# Mutating a minibinder against a cyclophilin-like protein

The target is a bacterial cyclophilin-like domain-containing protein.

Target sequence: MVVKITAGRHVLKAKLDDSAASRALWGKLPLTLPMSNLYGREMCFHFGPGGLPANEAKDQGYKVGDLSYWPPRGSLVILYKQNGEVFNHQTLGHINGDVSFFDKMDEADVTFEKAS

Starting binder sequence: GRQELVRIALEMLKEEIKLSSDAMTIFDRVEVRLHAELKRRGISQDEAGRIHRVAFEIAAPYLAAYQAAQ

A model of the two together, with the target as the first chain:
């Protein structure tokens, strides 16, 4: 499952893993989500608690470019800058390419579409 | 410290529960208030992010338990 991600003039692709949460996200596409830049490290949209069927969340770090799910608010998260944080999340996939441009955005409409 | 700021976030949650029954509205309002308070106190972005994570990891089950008891 490959997702095309569009934010302003930037177009990227992410490969999703094969999990129930990733398949549920895939089934919701296409989506345009109003994502907020939180704490200089992530773009975030809250589906709300129980937003994806994510039961594989664990306390772990992340890699820059990870697309992840944070259960407390059912948040879809693009982790664009490393700060060494360990938190409870489920990695859904990884965005190929440079995501550092998100650091210049406060809010962005981010479009997610099936690419394959 | 972090414990005190998390306690403040939970106080905000308890206030917002009285003003709405919608979980998304409650959490959105707490998030806005918490962010403003951490910024006012000069908390670094990294530490503010950690406080936000811890606060909502507690707040989500608290709200769920509160609403189930209603």
């Amino acid at each position: 499952m490959v997702v095309k991600i569009t934010a302003g003039r930037h177009v990227l692709k992410a490969k999703l893993d094969d999990s129930a949460a990733s398949r549920a996200l895939w089934g919701k596409l296409p989506l345009t989500l109003p994502m907020s830049n939180l704490y200089g490290r992530e773009m975030c949209f809250h589906f709300g608690p129980g937003g994806l069927p994510a039961n594989e969340a664990k306390d772990q770090g992340y890699k820059v470019g990870d697309l992840s799910y944070w259960p407390p608010r059912g948040s879809l998260v693009i982790l664009y800058k490393q700060n060494g944080e360990v938190f409870n999340h489920q990695t859904l996939g990884h965005i190929n390419g440079d995501v550092s441009f998100f650091d210049k955005m406060d809010e962005a409409d981010v479009t997610f579409e099936k690419a394959s | 410290g972090r414990q005190e700021l998390v306690r403040i976030a939970l106080e905000m949650l308890k206030e917002e529960i009285k003003l709405s029954s919608d979980a998304m509205t409650i959490f959105d309002r707490v998030e806005v208030r918490l962010h403003a308070e951490l910024k006012r106190r000069g908390i670094s972005q990294d530490e503010a992010g950690r406080i936000h994570r811890v606060a909502f990891e507690i707040a989500a089950p608290y709200l769920a338990a509160y609403q189930a008891a209603q």

Every structure and every effect on binding described here comes from computation, not from an experiment.

1. Is binding to the target enhanced by the Arg53Met mutant? Result: No, predicted binding is greatly diminished. On binder helix 3, Arg53 forms salt bridges with target Glu42 and Glu85 and rests against Trp70 and Phe87, despite the like charge of target Arg41 nearby. Methionine keeps a long side chain but has no charge, and the mutant finds no convincing binding pose, probably for want of those salt bridges. The starting design remains the parent, the best design so far.

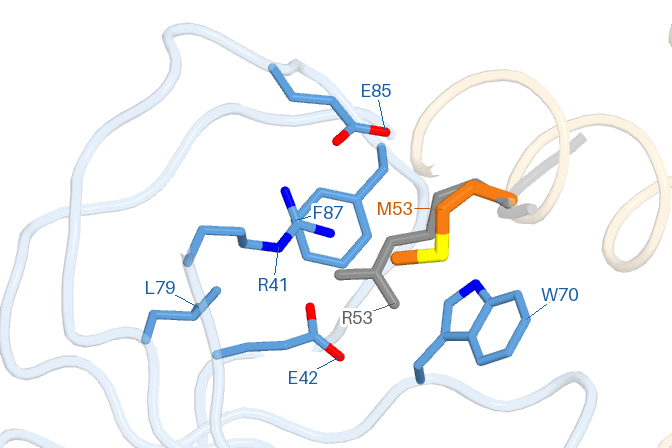
Arg53Met, with the old side chain in gray, the new one in orange, and target residues including Glu42, Trp70, Glu85 and Phe87 in blue. These views use one predicted model apiece and draw its polar contacts as dashes; some don't hold up in repeat predictions, and the text doesn't count them.

2. Which direction does binding move with Phe27Ile/Asp28Tyr? Result: Sharply downward, in the prediction. Both positions lie on binder helix 2 and engage target Arg73, Phe27 by packing and Asp28 through a salt bridge. The mutant cannot be placed reliably on the target. A flat ring and a negative charge both suit arginine, so either mutation could be responsible.

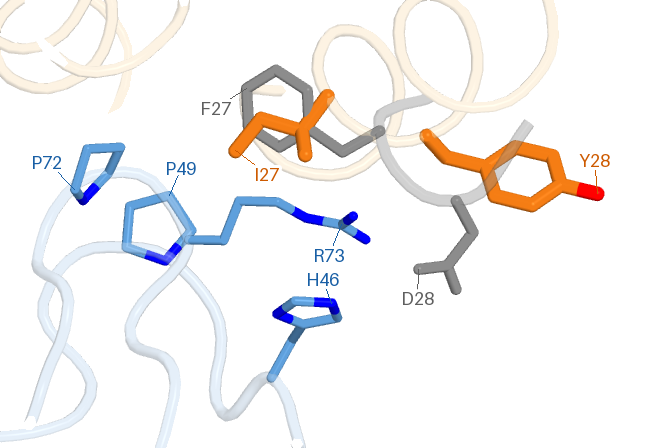
Phe27Ile/Asp28Tyr beside target His46, Pro49, Pro72 and Arg73.

3. Does Phe27Leu/Asp28Pro improve or worsen binding? Result: It is predicted to worsen it severely. The same two partners of target Arg73 are replaced, and again no dependable complex emerges. Leucine is hydrophobic but lacks an aromatic face, while proline removes the charge and may also distort helix 2.

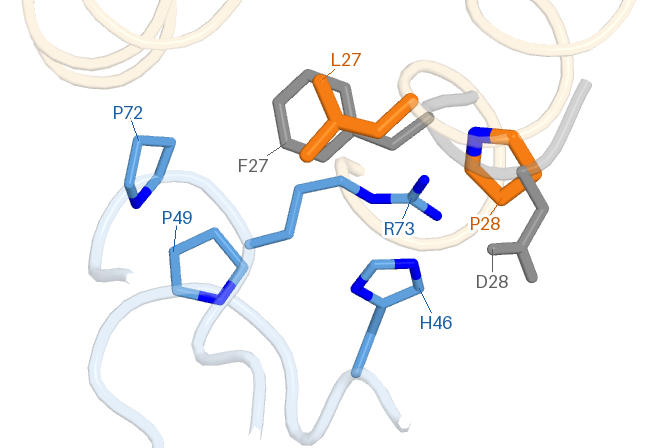
Phe27Leu/Asp28Pro with target His46, Pro49, Pro72 and Arg73.

4. Is Glu31Lys/Gly49Asp likely to harm binding? Result: Yes, the predicted harm is large. Binder Glu31, on helix 2, hydrogen-bonds to target His46 and pairs with Arg73, while binder Gly49, on helix 3, grazes target Tyr39, Arg41 and Glu85. The mutant's placement is uncertain. Lysine may repel Arg73, and aspartate may crowd a spot where glycine fits easily.

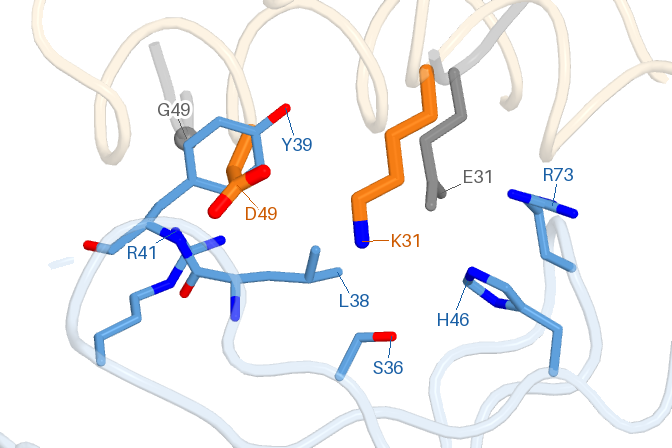
Glu31Lys/Gly49Asp laid onto the parent's pose, near target Tyr39, Arg41, His46 and Arg73.

5. Is binding enhanced by Asp28Gln/Arg53Gln? Result: No, it is computed to be much diminished. In the parent, Asp28 pairs with target Arg73, and Arg53 with target Glu42 and Glu85. Glutamine can form hydrogen bonds but not salt bridges. The mutant has no well-defined pose, suggesting that polarity cannot stand in for charge at one or both positions.

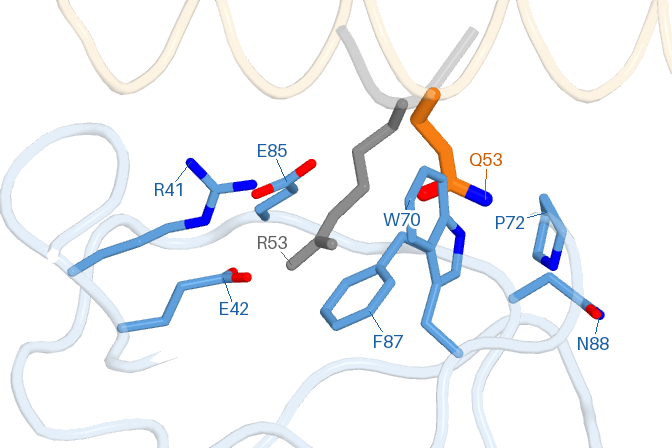
Arg53Gln laid onto the parent's pose, among target Arg41, Glu42, Trp70, Glu85 and Phe87.

6. Which way does binding move with Phe27His/Asp28Glu? Result: Far downward, by prediction. These look like gentle changes to the partners of target Arg73, since one keeps a ring and the other a negative charge, yet no trustworthy pose results. The site may need phenylalanine's larger hydrophobic face, aspartate's shorter reach, or both.

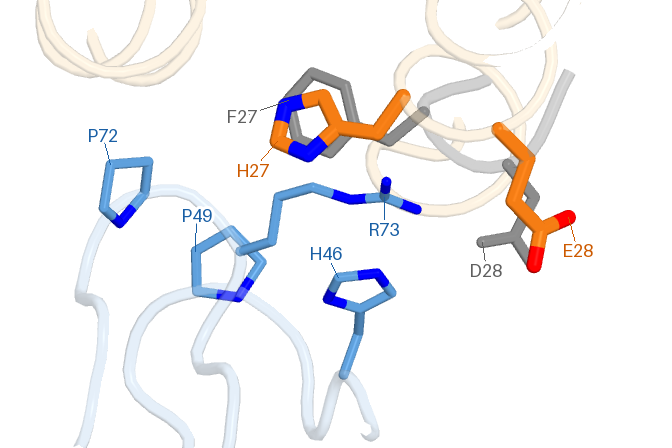
Phe27His/Asp28Glu next to target His46, Pro49, Pro72 and Arg73.

7. Does Met24Asn improve or worsen binding to the target? Result: It greatly improves predicted binding. Met24, on binder helix 2, lies against target His46, Phe47 and Gly48, whereas asparagine only brushes Phe47, Gly48, Pro49 and Arg73. Lighter contact does not itself explain the gain, though a small polar side chain may sit more comfortably beside this loop's backbone. The mutant becomes the parent.

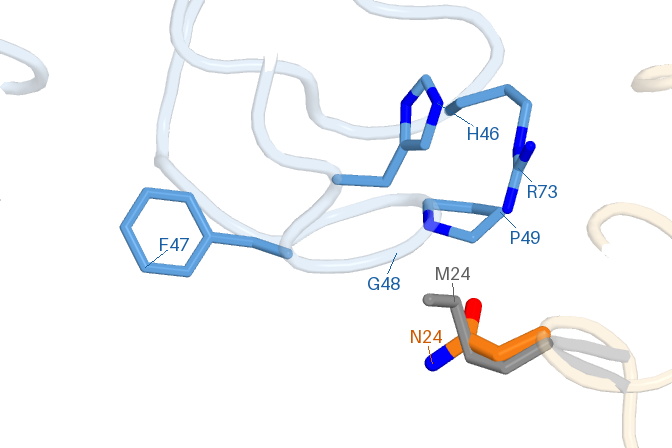
Met24Asn alongside target His46, Phe47, Gly48, Pro49 and Arg73.

8. Is Gln45Leu/His52Asn likely to be harmful to binding? Result: No, it is predicted to be beneficial. On binder helix 3, Leu45 keeps glutamine's packing against target Tyr39 but gives up a hydrogen bond to the Gly40 backbone. Binder Asn52 also stays against Tyr39, adding a hydrogen bond to it and losing histidine's contact with target Trp70. Elsewhere, binder Ala23 and Asp46 now meet target Pro49 and Asn83, respectively. The fit around Tyr39 may be better, but neither mutation can take sole credit. Both join the parent.

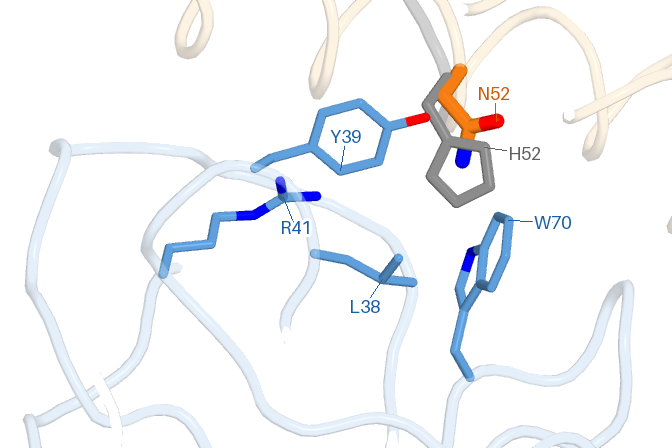
His52Asn with target Leu38, Tyr39, Arg41 and Trp70.

9. Is binding enhanced by Val54Ala? Result: No, it is essentially unaltered in the prediction. Neither valine nor alanine at this helix 3 position makes lasting contact with the target, which probably explains why trimming the side chain matters so little. The parent keeps Val54.

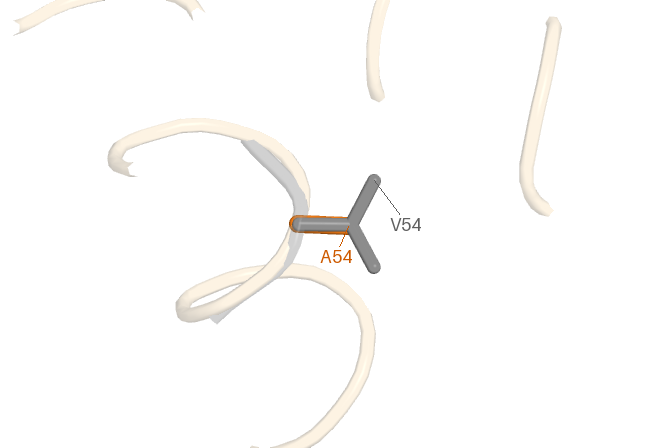
Val54Ala on the binder, with no target residue close enough to draw.

10. Which direction does binding move with Glu57Met? Result: Predicted binding moves steeply downward. In the parent, Glu57 on helix 3 only skims target Trp70, Pro72 and Asn88, yet methionine leaves the binder without a credible pose. Such light contacts do not explain the loss, though a charged or polar group may be needed at this edge.

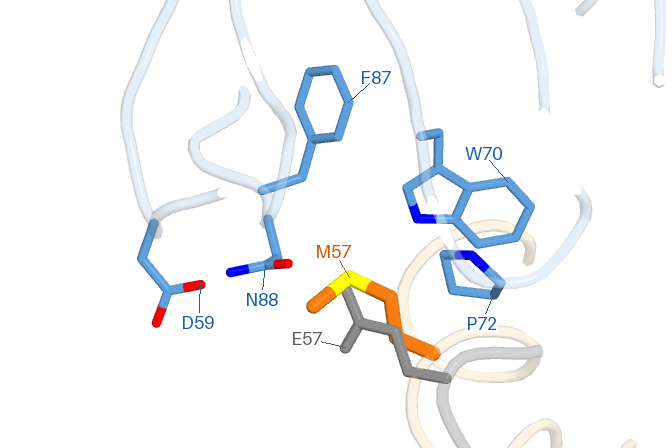
Glu57Met near target Asp59, Trp70, Pro72, Phe87 and Asn88.

11. Does Leu13Val/Asn52His improve or worsen binding? Result: Neither; the prediction looks neutral. Binder position 13, on helix 1, has no steady hold on the target with either side chain. The restored His52 hydrogen-bonds to and leans on target Tyr39, as asparagine does, and also reaches Trp70. Binder Glu31 gains a hydrogen bond to target His46, while binder Ala23 and Asp46 lose their packing. These shifts may cancel out, and the parent is unchanged.

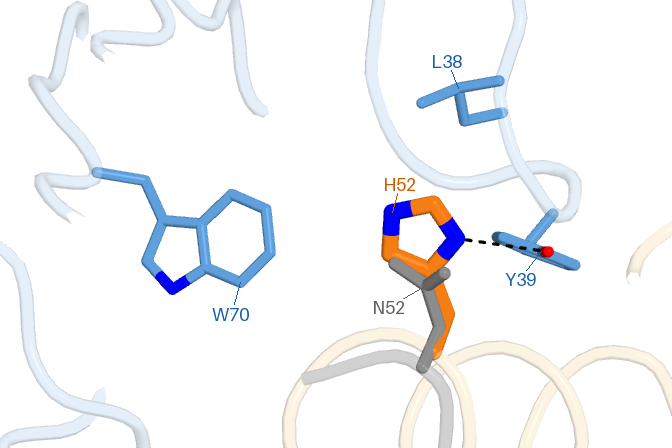
Asn52His beside target Leu38, Tyr39 and Trp70.

12. Is Leu45Arg/Asn52His likely to harm binding? Result: Yes, it is expected to be very harmful. Binder Arg45 still meets target Tyr39 and adds contact with Gly40 and a salt bridge to Asp103, but it approaches the positive charge of target Lys81. Binder His52 touches target Tyr39 and Trp70 without asparagine's hydrogen bond. Elsewhere in the binder, Glu31 and the Gly49 backbone gain hydrogen bonds, while Ala23, Asp46 and Arg50 lose packing. Since histidine is tolerated in mutant 11, arginine is the likelier cause, perhaps through repulsion or a shifted helix.

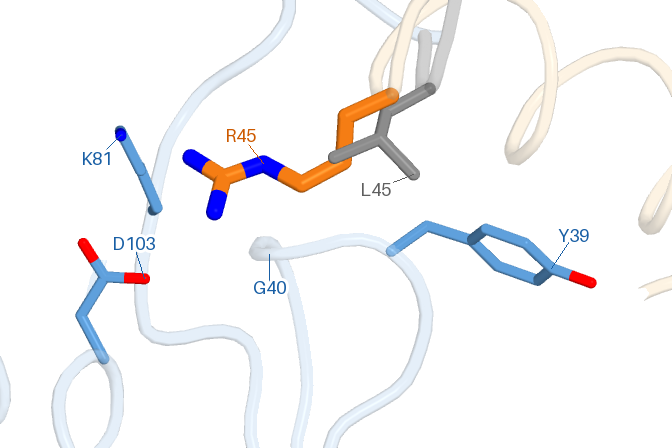
Leu45Arg with target Tyr39, Gly40, Lys81 and Asp103.

13. Is binding to the target enhanced by Arg50Gly? Result: No, modelled binding is heavily diminished. Arg50, on binder helix 3, hydrogen-bonds to the backbone of target Asn83 and lies against Glu85. Glycine has no side chain to do either, and the mutant settles into no clear pose. A lost grip on this loop and a more flexible helix may both contribute.

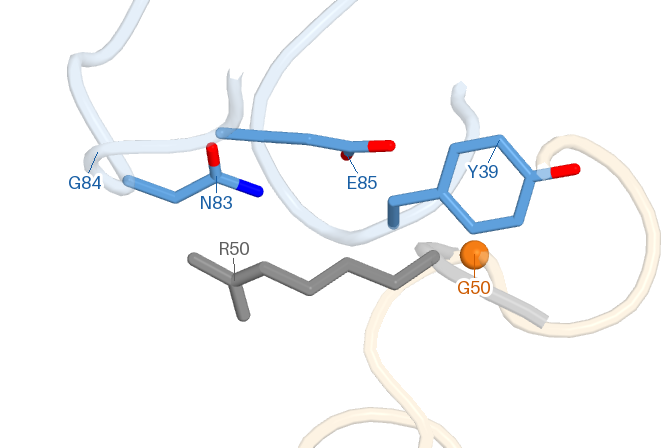
Arg50Gly facing target Tyr39, Asn83, Gly84 and Glu85.

14. Which way does binding move with Glu31Val/Phe56Ile? Result: A long way downward, as computed. Binder position 31 trades its salt bridge with target Arg73 for glancing contact with Tyr39 and Arg73. On helix 3, Ile56 still meets target Trp70 and Arg73, but without phenylalanine's ring. Binder Glu57 gains packing and a hydrogen bond with Trp70, while binder Ala48 loses its contact with Tyr39. The missing charge, the missing ring or both could account for the drop.

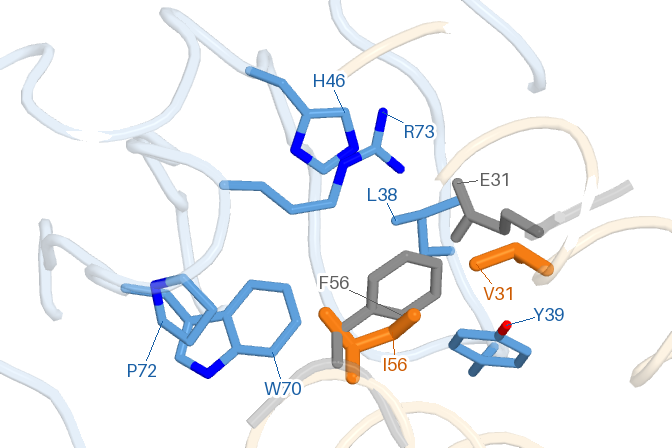
Glu31Val/Phe56Ile among target Tyr39, His46, Trp70, Pro72 and Arg73.

15. Does Arg50Asn/Ala60Phe improve or worsen binding? Result: It worsens predicted binding by a wide margin. In the parent, Arg50 reaches target Asn83 and Glu85, and Ala60, farther along helix 3, nestles against target Pro72. The mutant yields no reliable complex to inspect. Asparagine may be too short for the first site, and phenylalanine too bulky for the second.

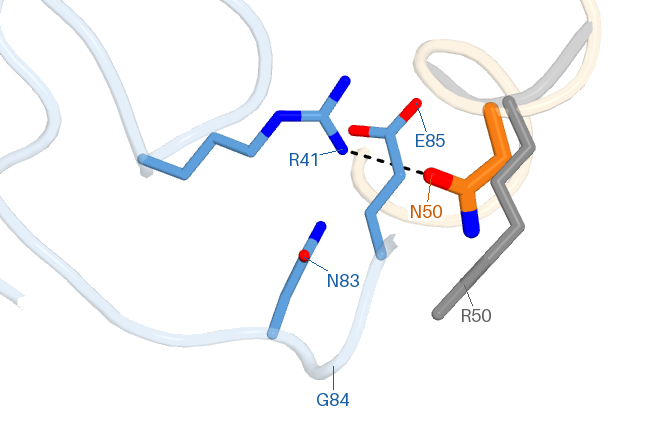
Arg50Asn near target Arg41, Asn83, Gly84 and Glu85.

16. Is Phe27Gln/Phe56Glu likely to be harmful to binding? Result: Yes, a large loss is predicted. Both binder phenylalanines flank target Arg73, with Phe27 also touching target Pro49 and Phe56 target Trp70. Gln27 loses Pro49 but hydrogen-bonds to Arg73, and Glu56 keeps its packing partners and adds a salt bridge to Arg73. Binder Glu31 and Glu57 gain contacts too, while binder Ala23 comes off Pro49. The new polar bonds apparently cannot replace the aromatic surfaces, perhaps because pulling polar groups out of water is costly.

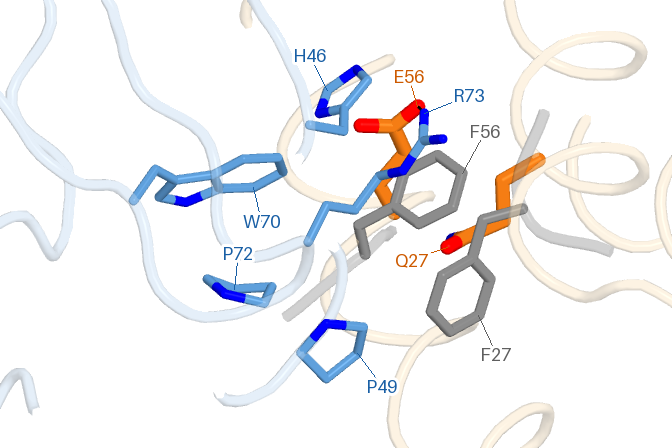
Phe27Gln/Phe56Glu with target His46, Pro49, Trp70, Pro72 and Arg73.

17. Is binding enhanced by Leu38Met/Ile58Val? Result: Yes, predicted binding is enhanced. Neither binder position 38, on helix 2, nor 58, on helix 3, contacts the target consistently before or after. However, binder Asn24 gains a hydrogen bond to the backbone of target Phe47. Subtle repacking of the helices could be behind this, though the contacts do not show how, or which mutation matters. Both are carried into the parent.

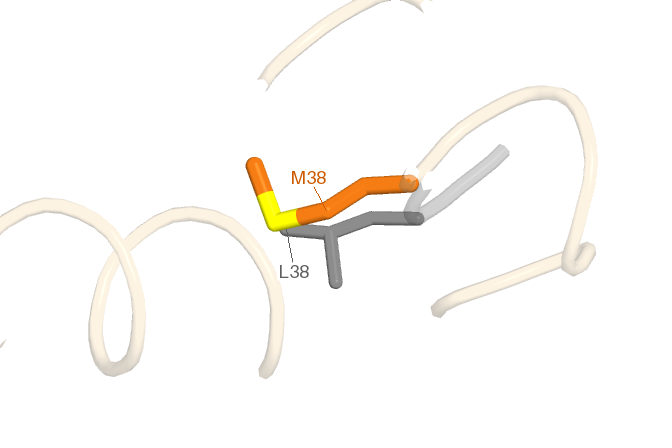
Leu38Met on the binder, with no target residue near enough to show.

18. Which direction does binding move with His35Asp? Result: Nowhere; the prediction stays about flat. On binder helix 2, histidine and aspartate each hydrogen-bond to target Tyr39 and sit against it, which may be all this position needs. Binder Asp46 loses its hydrogen bond and packing with target Asn83 at no evident net cost. The parent keeps His35.

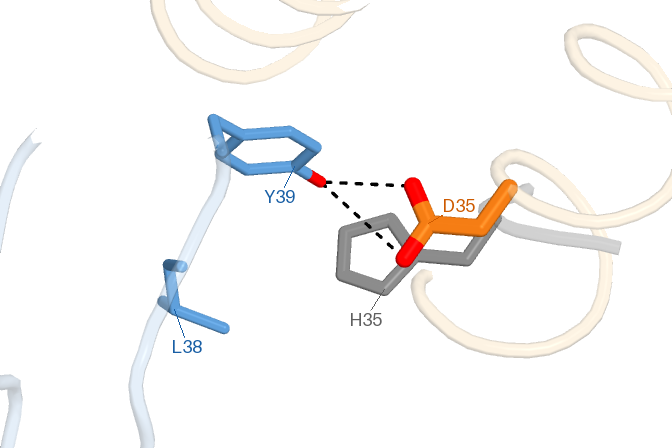
His35Asp beside target Leu38 and Tyr39.

The best design overall is mutant 17, which carries Met24Asn/Leu38Met/Gln45Leu/His52Asn/Ile58Val. Its predicted binding is far better than that of the starting design, and its interface is modelled with confidence.

Final binder sequence: GRQELVRIALEMLKEEIKLSSDANTIFDRVEVRLHAEMKRRGISLDEAGRINRVAFEVAAPYLAAYQAAQ

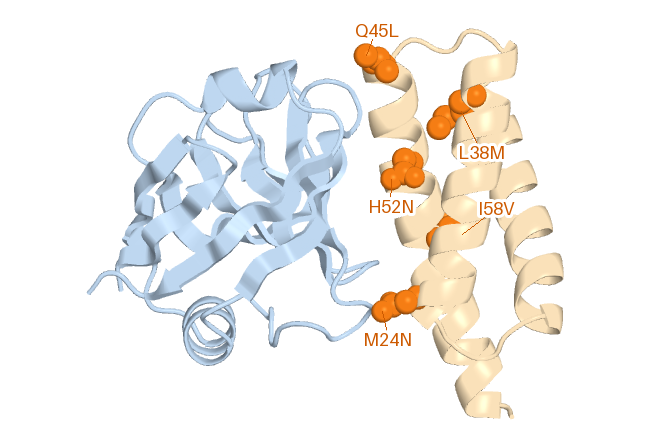
The whole final complex, with the target in pale blue, the binder in pale orange, and side chains that differ from the start as orange spheres.

So what does this target want from a binder? The predictions favor surrounding target Arg73 with aromatic rings at binder positions 27 and 56 and acidic side chains at 28 and 31, although these are only ever tested in double mutants. They also favor arginine at binder position 53, pairing with target Glu42 and Glu85, and at 50, reaching the backbone of target Asn83. Binder Glu57 is worth keeping despite its light contacts.

Around target Tyr39, the favored binder has leucine at 45 and hydrogen-bonding side chains at 35 and 52, with some freedom: histidine or aspartate at 35, asparagine or histidine at 52. Beside the target's Phe47 loop, a small polar asparagine at binder position 24 is strongly preferred to methionine. Conservative changes away from the interface, like the pair at 38 and 58, can also help.

The predictions argue against removing the binder's charges at 50, 53 and 57 or trading its pair of phenylalanines for polar groups. Less certainly, they disfavor positive charge at 31 or 45, proline at 28, aspartate at 49 and bulk at 60. An added salt bridge is no guarantee of better predicted binding, as mutants 12 and 16 show.